# Shaping a minibinder against a GyrI-like protein

The target is a GyrI-like small molecule binding domain-containing protein from Undibacterium. The site spans two helical stretches and nearby loops, mixing hydrophobic side chains with lysine, arginine and histidine.

Target sequence: MKNKKLHTNEHASSQFAPHGSISIRREDSIIYYEIAGPFNLEVIKAFARTVAALLSHWTPDTPFVTVSNWSLSMMTSPDALAAYGQVLQKGRAHFPKEVMNIWYLPEEIEGYRIMLPKWQALYEVHGYPLEIVNTSEQAQQRAAWHLEYATRNLPTPEKN

The starting binder, a 63-residue helical miniprotein: MNILEEAFEDSLKDLKKEGDISKQKEIVERYKKAVDFMADDDEKEIAKRKLKYLEEYVEKNSK

This is the structural model for those sequences.
């Protein structure tokens, strides 16, 4: 079971080009998303099915983080954004050990200024932590830090 | 083949290989969580019927 290949990438990337794609792969305690906008409702529904397939092969019972690599566009239709909110809401029960969502999000991406506040608000409303970083290397450094902090005894920052 | 059909076939294959009833229940529970995560549409209704098939498989073998 542990060696079973994740099949989620094939179906996320089979979405036709004008409306983006999302692929998912898991490497131990890091879930990598490759996110290429723009997004419509169909892409969000396909994303939900891809996450469902991940759940059929993985029990998320230990701390993990997500790393999302954004490309092309952040532009998202209002119905797609609302649908993603429902995915986040369901995720509260299915992913209780998610520690952090890390976004590698270049400022040059289409729709950055318009959509970033809307996406951030959506994560905040549903109680999801979110960090935005400017390089893929920084994303990996932050992922490792959050996993170590969550799973190991780091020095307690508040001692009298 | 869609990704949830592949997930069902993988789950059923794993159930047929697994002799431990407790681990069989874990396999079914993972598929149940997958179905529960899906949007409420026709695909979810199909997946619910497949879940029932897996549940009945395990129930039959637990007696």

All structures and binding effects here come from prediction rather than measurement. Each trial mutates the reference, meaning the best binder so far, which is initially the starting design.

## Around the target's Arg49

Trial 1 changes Asn2 to Ser and Met38 to Arg, a pair predicted to be highly detrimental to binding. In the reference, Asn2 only grazes target His11, while Met38, in the loop after helix 2, rests on target Arg49 and hydrogen-bonds through its backbone to target Lys90. The variant has no reliable pose. A positive charge between two basic residues is a plausible cause, though it isn't tested alone.

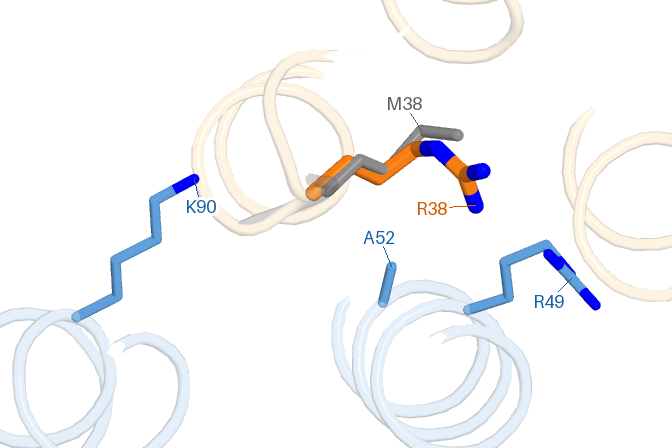
Met38 to Arg near target Arg49, Ala52 and Lys90, with the old side chain gray, the new one orange and target residues blue. In every panel, a dashed line is a polar contact in that particular model; some don't hold up in repeat predictions, and the text doesn't count them.

In trial 2, modeling suggests that changing Glu43 to His gains affinity for the target. This helix 3 glutamate has no lasting contact, whereas histidine lies against target Arg49, perhaps because its flat ring suits arginine's flat tip. Binder Asp41 also gains a salt bridge to that arginine, while binder Lys33 loses a backbone hydrogen bond to target His94. This becomes the reference.

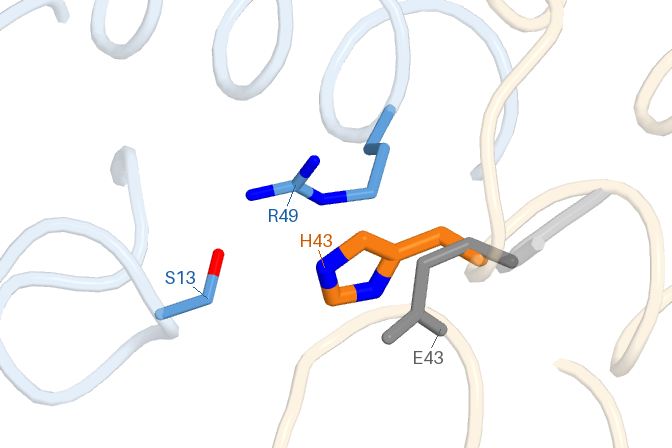
Glu43 to His, with target Ser13 and Arg49.

Trial 3 combines Met38 to Lys, Asp40 to Asn and Asp41 to His, and its predicted binding is far weaker than the reference's. No convincing pose emerges. The mutations add a positive charge and remove two negative ones, including the partner of target Arg49, which probably suits this basic surface poorly.

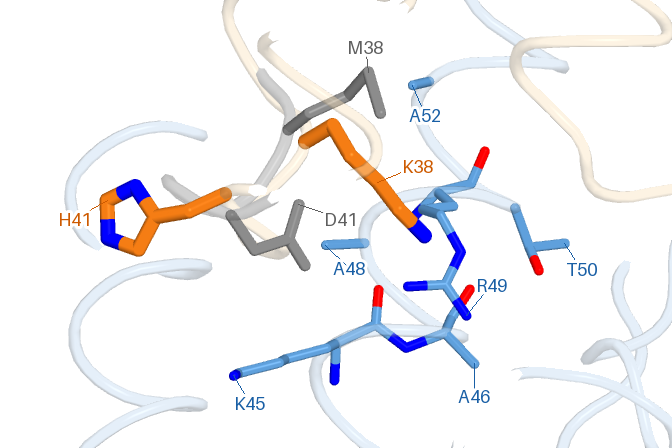
Met38 to Lys and Asp41 to His, laid onto the earlier design's pose, near target Lys45, Ala48 and Arg49.

For trial 4, the model suggests that Ile3 to Val with Met38 to Tyr severely hinders recognition. Ile3, in helix 1, touches target Leu6, Arg49, Thr50 and Ala53; the shorter valine reaches only Ala53. Tyr38 still meets target Arg49 but loses the backbone bond to target Lys90, and binder His43 leaves the arginine. Either mutation could be responsible.

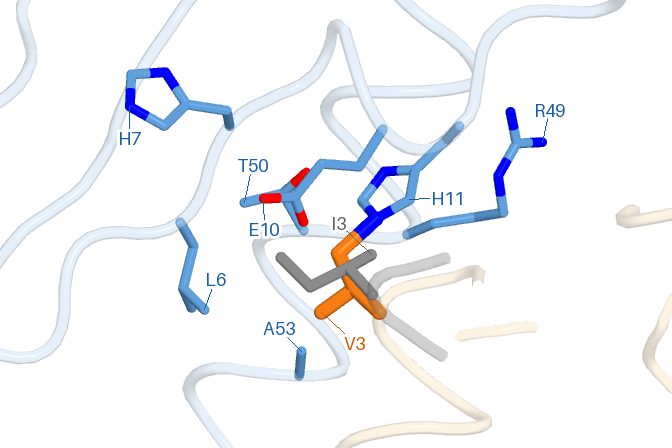
Ile3 to Val, with target Leu6, Arg49, Thr50 and Ala53.

## The target's Lys4 and its hydrophobic pocket

In trial 5, Glu6 to Lys and Gly19 to Ser likely leave the binder neither tighter nor looser. Position 19 makes no steady contact either way. The charge reversal in helix 1 removes a salt bridge to target Lys4, so that bridge seems dispensable. The reference stays.

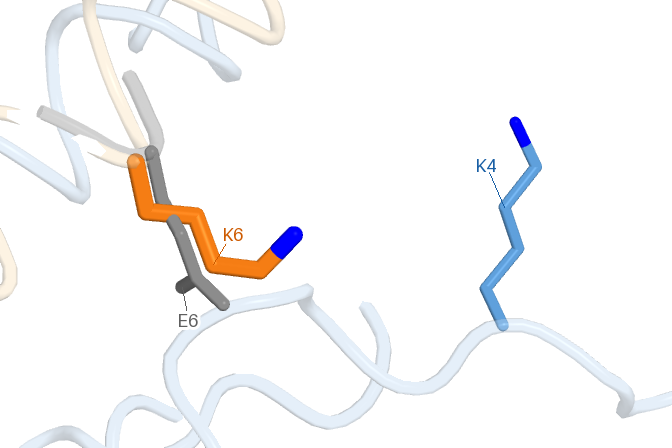
Glu6 to Lys, with target Lys4.

Trial 6 changes only Phe37 to Val, which is predicted to be very harmful to binding. From helix 2, the phenyl ring nestles among target Ala48, Val51, Leu55, Val87, Lys90, His94 and Phe95. Valine keeps Val51, Leu55 and His94 and adds Ala52, but loses the rest. It is apparently too small for this largely hydrophobic pocket, even with a new salt bridge from binder Asp40 to target Lys90.

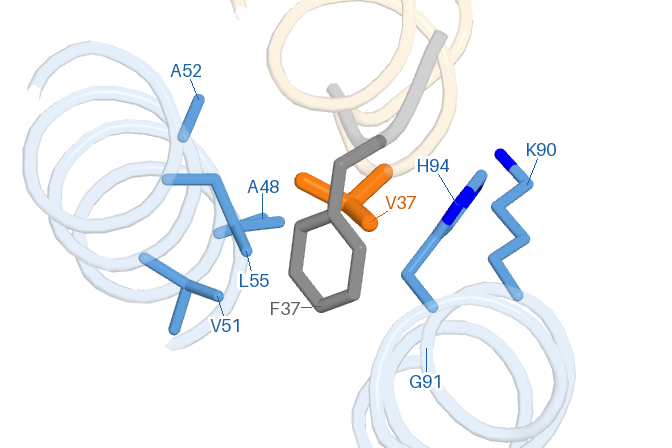
Phe37 to Val, with target Ala48, Val51, Leu55, Lys90 and His94.

## The binder's loop and first two helices

With Asn2 to Thr and Ala39 to Ile in trial 7, the modeled binder gains affinity. Thr2 picks up target His11. In the loop, Ala39 only skims target Lys45, Ala48 and Lys90, whereas isoleucine settles against them and target Val87, plausibly covering the greasy stems of the lysines. Binder Asp40 moves against target Lys45 and Arg49, and binder Asp10 pairs with target Lys4, though Asp41's salt bridge and Met38's backbone bond disappear. Both mutations are carried forward, with the credit undivided.

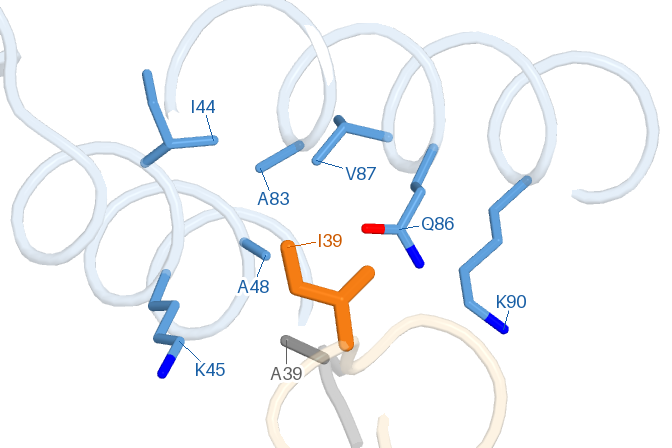
Ala39 to Ile, with target Lys45, Ala48, Val87 and Lys90.

The trial 8 variant carries Leu4 to Met, Ser22 to Ala and Ala34 to Gly, and its computed binding is stronger than the reference's. Position 4 trades target Arg49 for Ala52 and Ala53, small residues that a flexible methionine can lie across. Ala34 rests on target Ala52 and Ser56, but glycine merely brushes Ala52 and Leu55. Position 22 stays clear of the target. The contacts don't establish which mutation helps, and all three enter the reference.

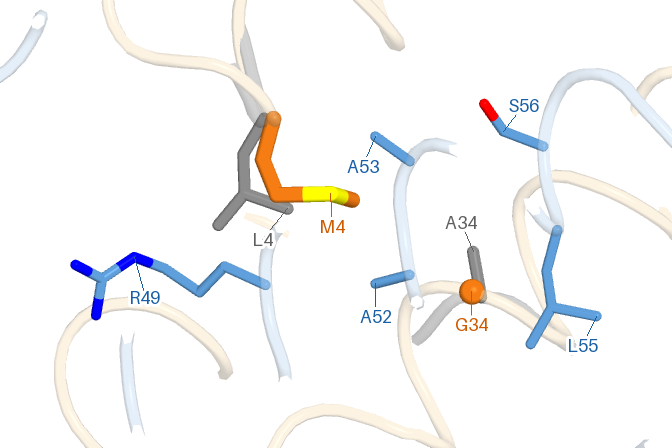
Leu4 to Met and Ala34 to Gly, with target Arg49, Ala52, Ala53, Leu55 and Ser56.

## Polar contacts at His94 and Arg49

In trial 9, the model suggests that Met1 to Ser, Asp10 to Gln and Lys33 to Gln together have no real effect on recognition. Position 1 loses a faint touch on target His11. Gln10 stays against target His57 but gives up the salt bridge to target Lys4. Lys33 has a backbone hydrogen bond to target His94, while Gln33 both hydrogen-bonds to that histidine and leans on it. The reference is unchanged.

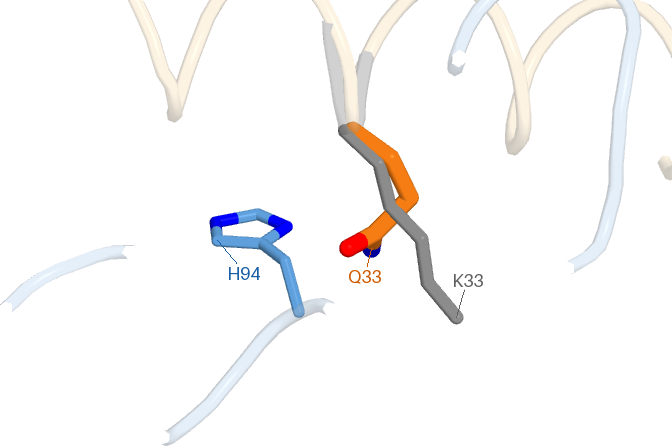
Lys33 to Gln, with target His94.

Trial 10 takes Lys33 to Gln alone, which likely makes binding no tighter or looser. The same contacts with target His94 appear, so they seem to add little, and the mutation is not kept.

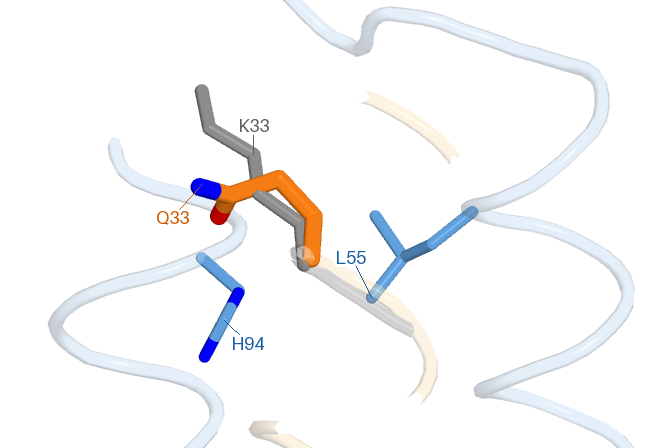
Lys33 to Gln on its own, with target Leu55 and His94.

Trial 11 brings Thr2 to Met, Asp36 to Gln and His43 to Asp, a set predicted to be detrimental. Position 2 loses its light contact with target His11, and Gln36 preserves a backbone bond to target Lys90. Asp43 forms a salt bridge with target Arg49, but binder Asp40 switches its own bridge from that arginine to target Lys45. The two acids may compete for one partner.

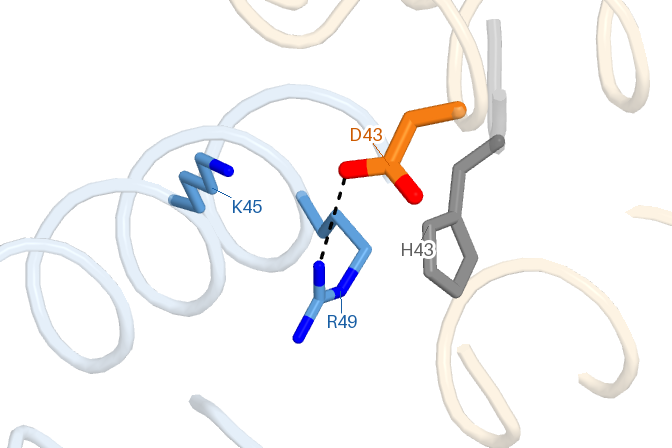
His43 to Asp, with target Lys45 and Arg49.

## The hydrophobic patches and their edges

In trial 12, modeling suggests that Ile3 to Thr and Ile39 to Thr cost a great deal of affinity. Thr3 retains just a glancing contact with target Ala53, and Thr39 keeps target Ala48 and Lys90 but loses Lys45. Threonine is smaller and more polar, so lost hydrophobic packing at one or both positions is the probable explanation.

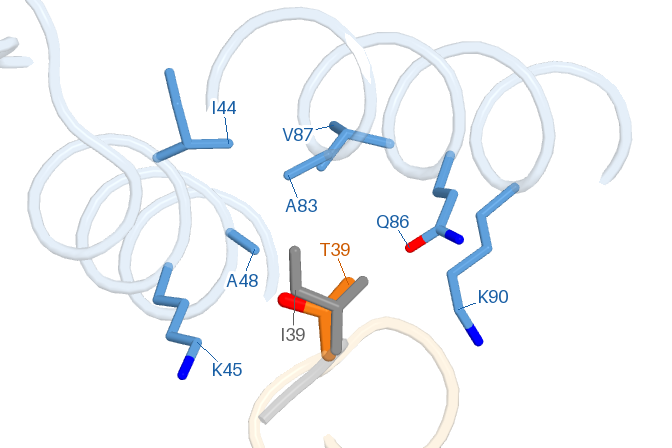
Ile39 to Thr, with target Lys45, Ala48, Val87 and Lys90.

Trial 13 assesses Lys33 to Ser, and predicted binding is on par with the reference's. The backbone hydrogen bond to target His94 survives, suggesting that the long lysine side chain is unnecessary. The reference stands.

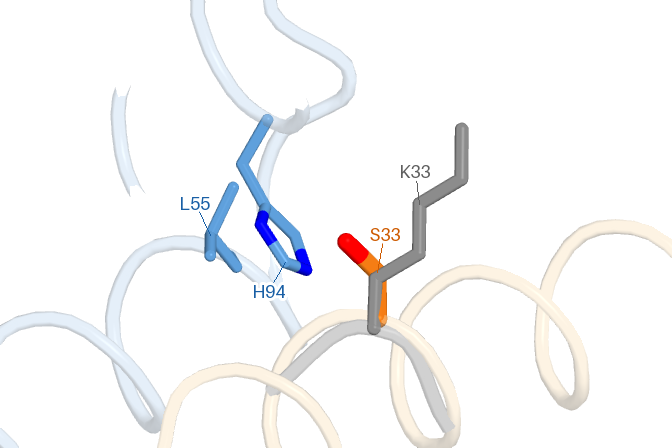
Lys33 to Ser, with target Leu55 and His94.

For trial 14, the model suggests that Asp10 to Glu, Lys33 to Gln and Phe37 to Leu greatly hinder recognition. Glu10 exchanges the salt bridge to target Lys4 for a hydrogen bond to target His57, and Gln33 rests on target His94. Leu37 keeps target Val51, Lys90 and His94 but misses Ala48, Leu55, Val87 and Phe95. Since Gln33 alone appears harmless and valine at 37 does not, an underfilled pocket is the leading suspect.

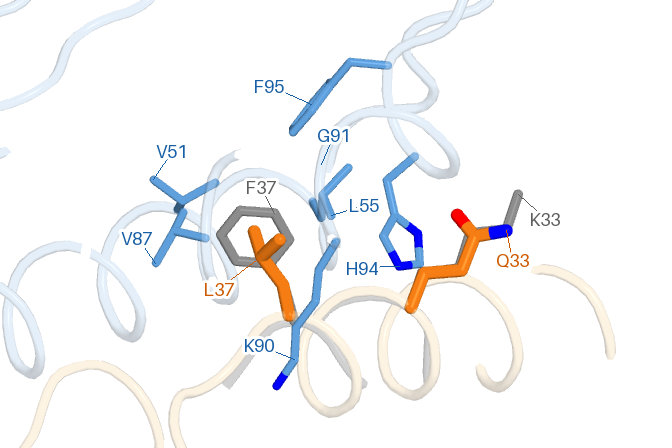
Phe37 to Leu and Lys33 to Gln, with target Val51, Leu55, Val87, His94 and Phe95.

In trial 15, Tyr31 to Gln, Asp36 to Glu and Phe37 to Trp likely make a far looser binder. Position 31 still grazes target Ser56, and Glu36 keeps the backbone bond to target Lys90. Tryptophan retains all of phenylalanine's partners and adds target Ala52 and Gly91, while binder Asp40 stops packing against target Arg49. These contacts don't explain so large a drop, though the bigger ring may crowd the pocket.

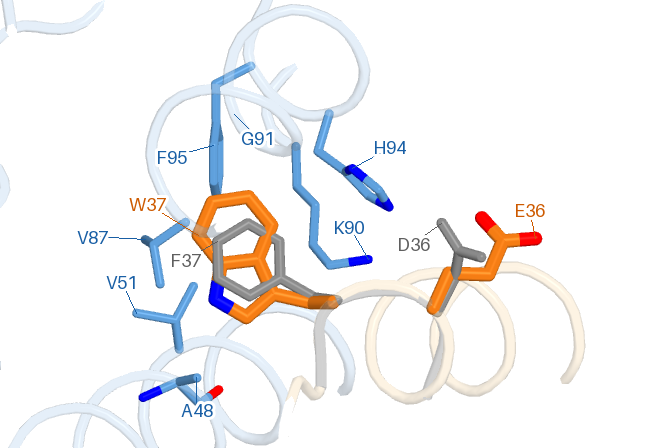
Phe37 to Trp and Asp36 to Glu, with target Val51, Val87, Lys90, Gly91 and Phe95.

Trial 16 combines Glu6 to Lys, Tyr31 to Phe and His43 to Gln, and is predicted to be neutral for binding. Lys6 sits near the like charge of target Lys4, and Phe31 skims target Ser56 as tyrosine does. Gln43 takes over the packing on target Arg49, suggesting that an uncharged polar side chain can serve without a ring. The reference stays.

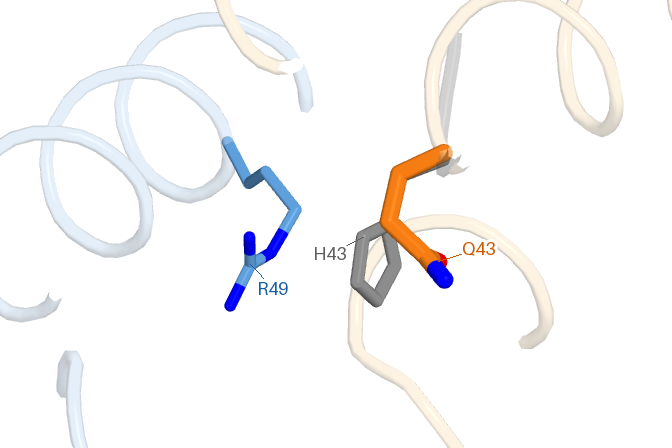
His43 to Gln, with target Arg49.

## What this target wants

The best design comes from trial 8 and carries Thr2, Met4, Ala22, Gly34, Ile39 and His43. Its modeled interface is confident, and it is predicted to bind far better than the starting design.

Final sequence: MTIMEEAFEDSLKDLKKEGDIAKQKEIVERYKKGVDFMIDDDHKEIAKRKLKYLEEYVEKNSK

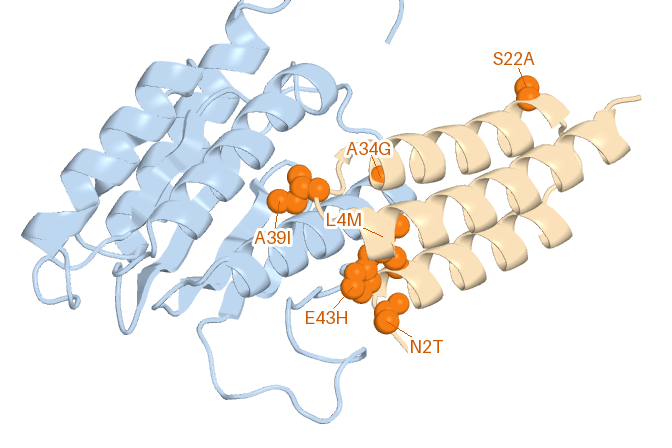
The final complex, with the target pale blue, the binder pale orange and side chains that differ from the start as orange spheres.

The predictions favor closely fitted hydrophobic side chains. The clearest case is binder Phe37, in the pocket lined by target Val51, Leu55, Val87 and Phe95, where variants with smaller or larger residues all fare much worse. They also favor Ile3 against target Leu6, Thr50 and Ala53, Met4 over target Ala52 and Ala53, and Ile39 between target Lys45 and Lys90, though these are only tested alongside other mutations.

Around target Arg49, the predictions favor keeping binder Met38 and an acidic Asp40, with histidine or glutamine at 43 rather than another acid. Binder position 33 tolerates glutamine or serine, and salt bridges to target Lys4 appear optional. The modeled results argue against shrinking the isoleucines, resizing Phe37, or adding positive charge to the loop that faces this basic surface.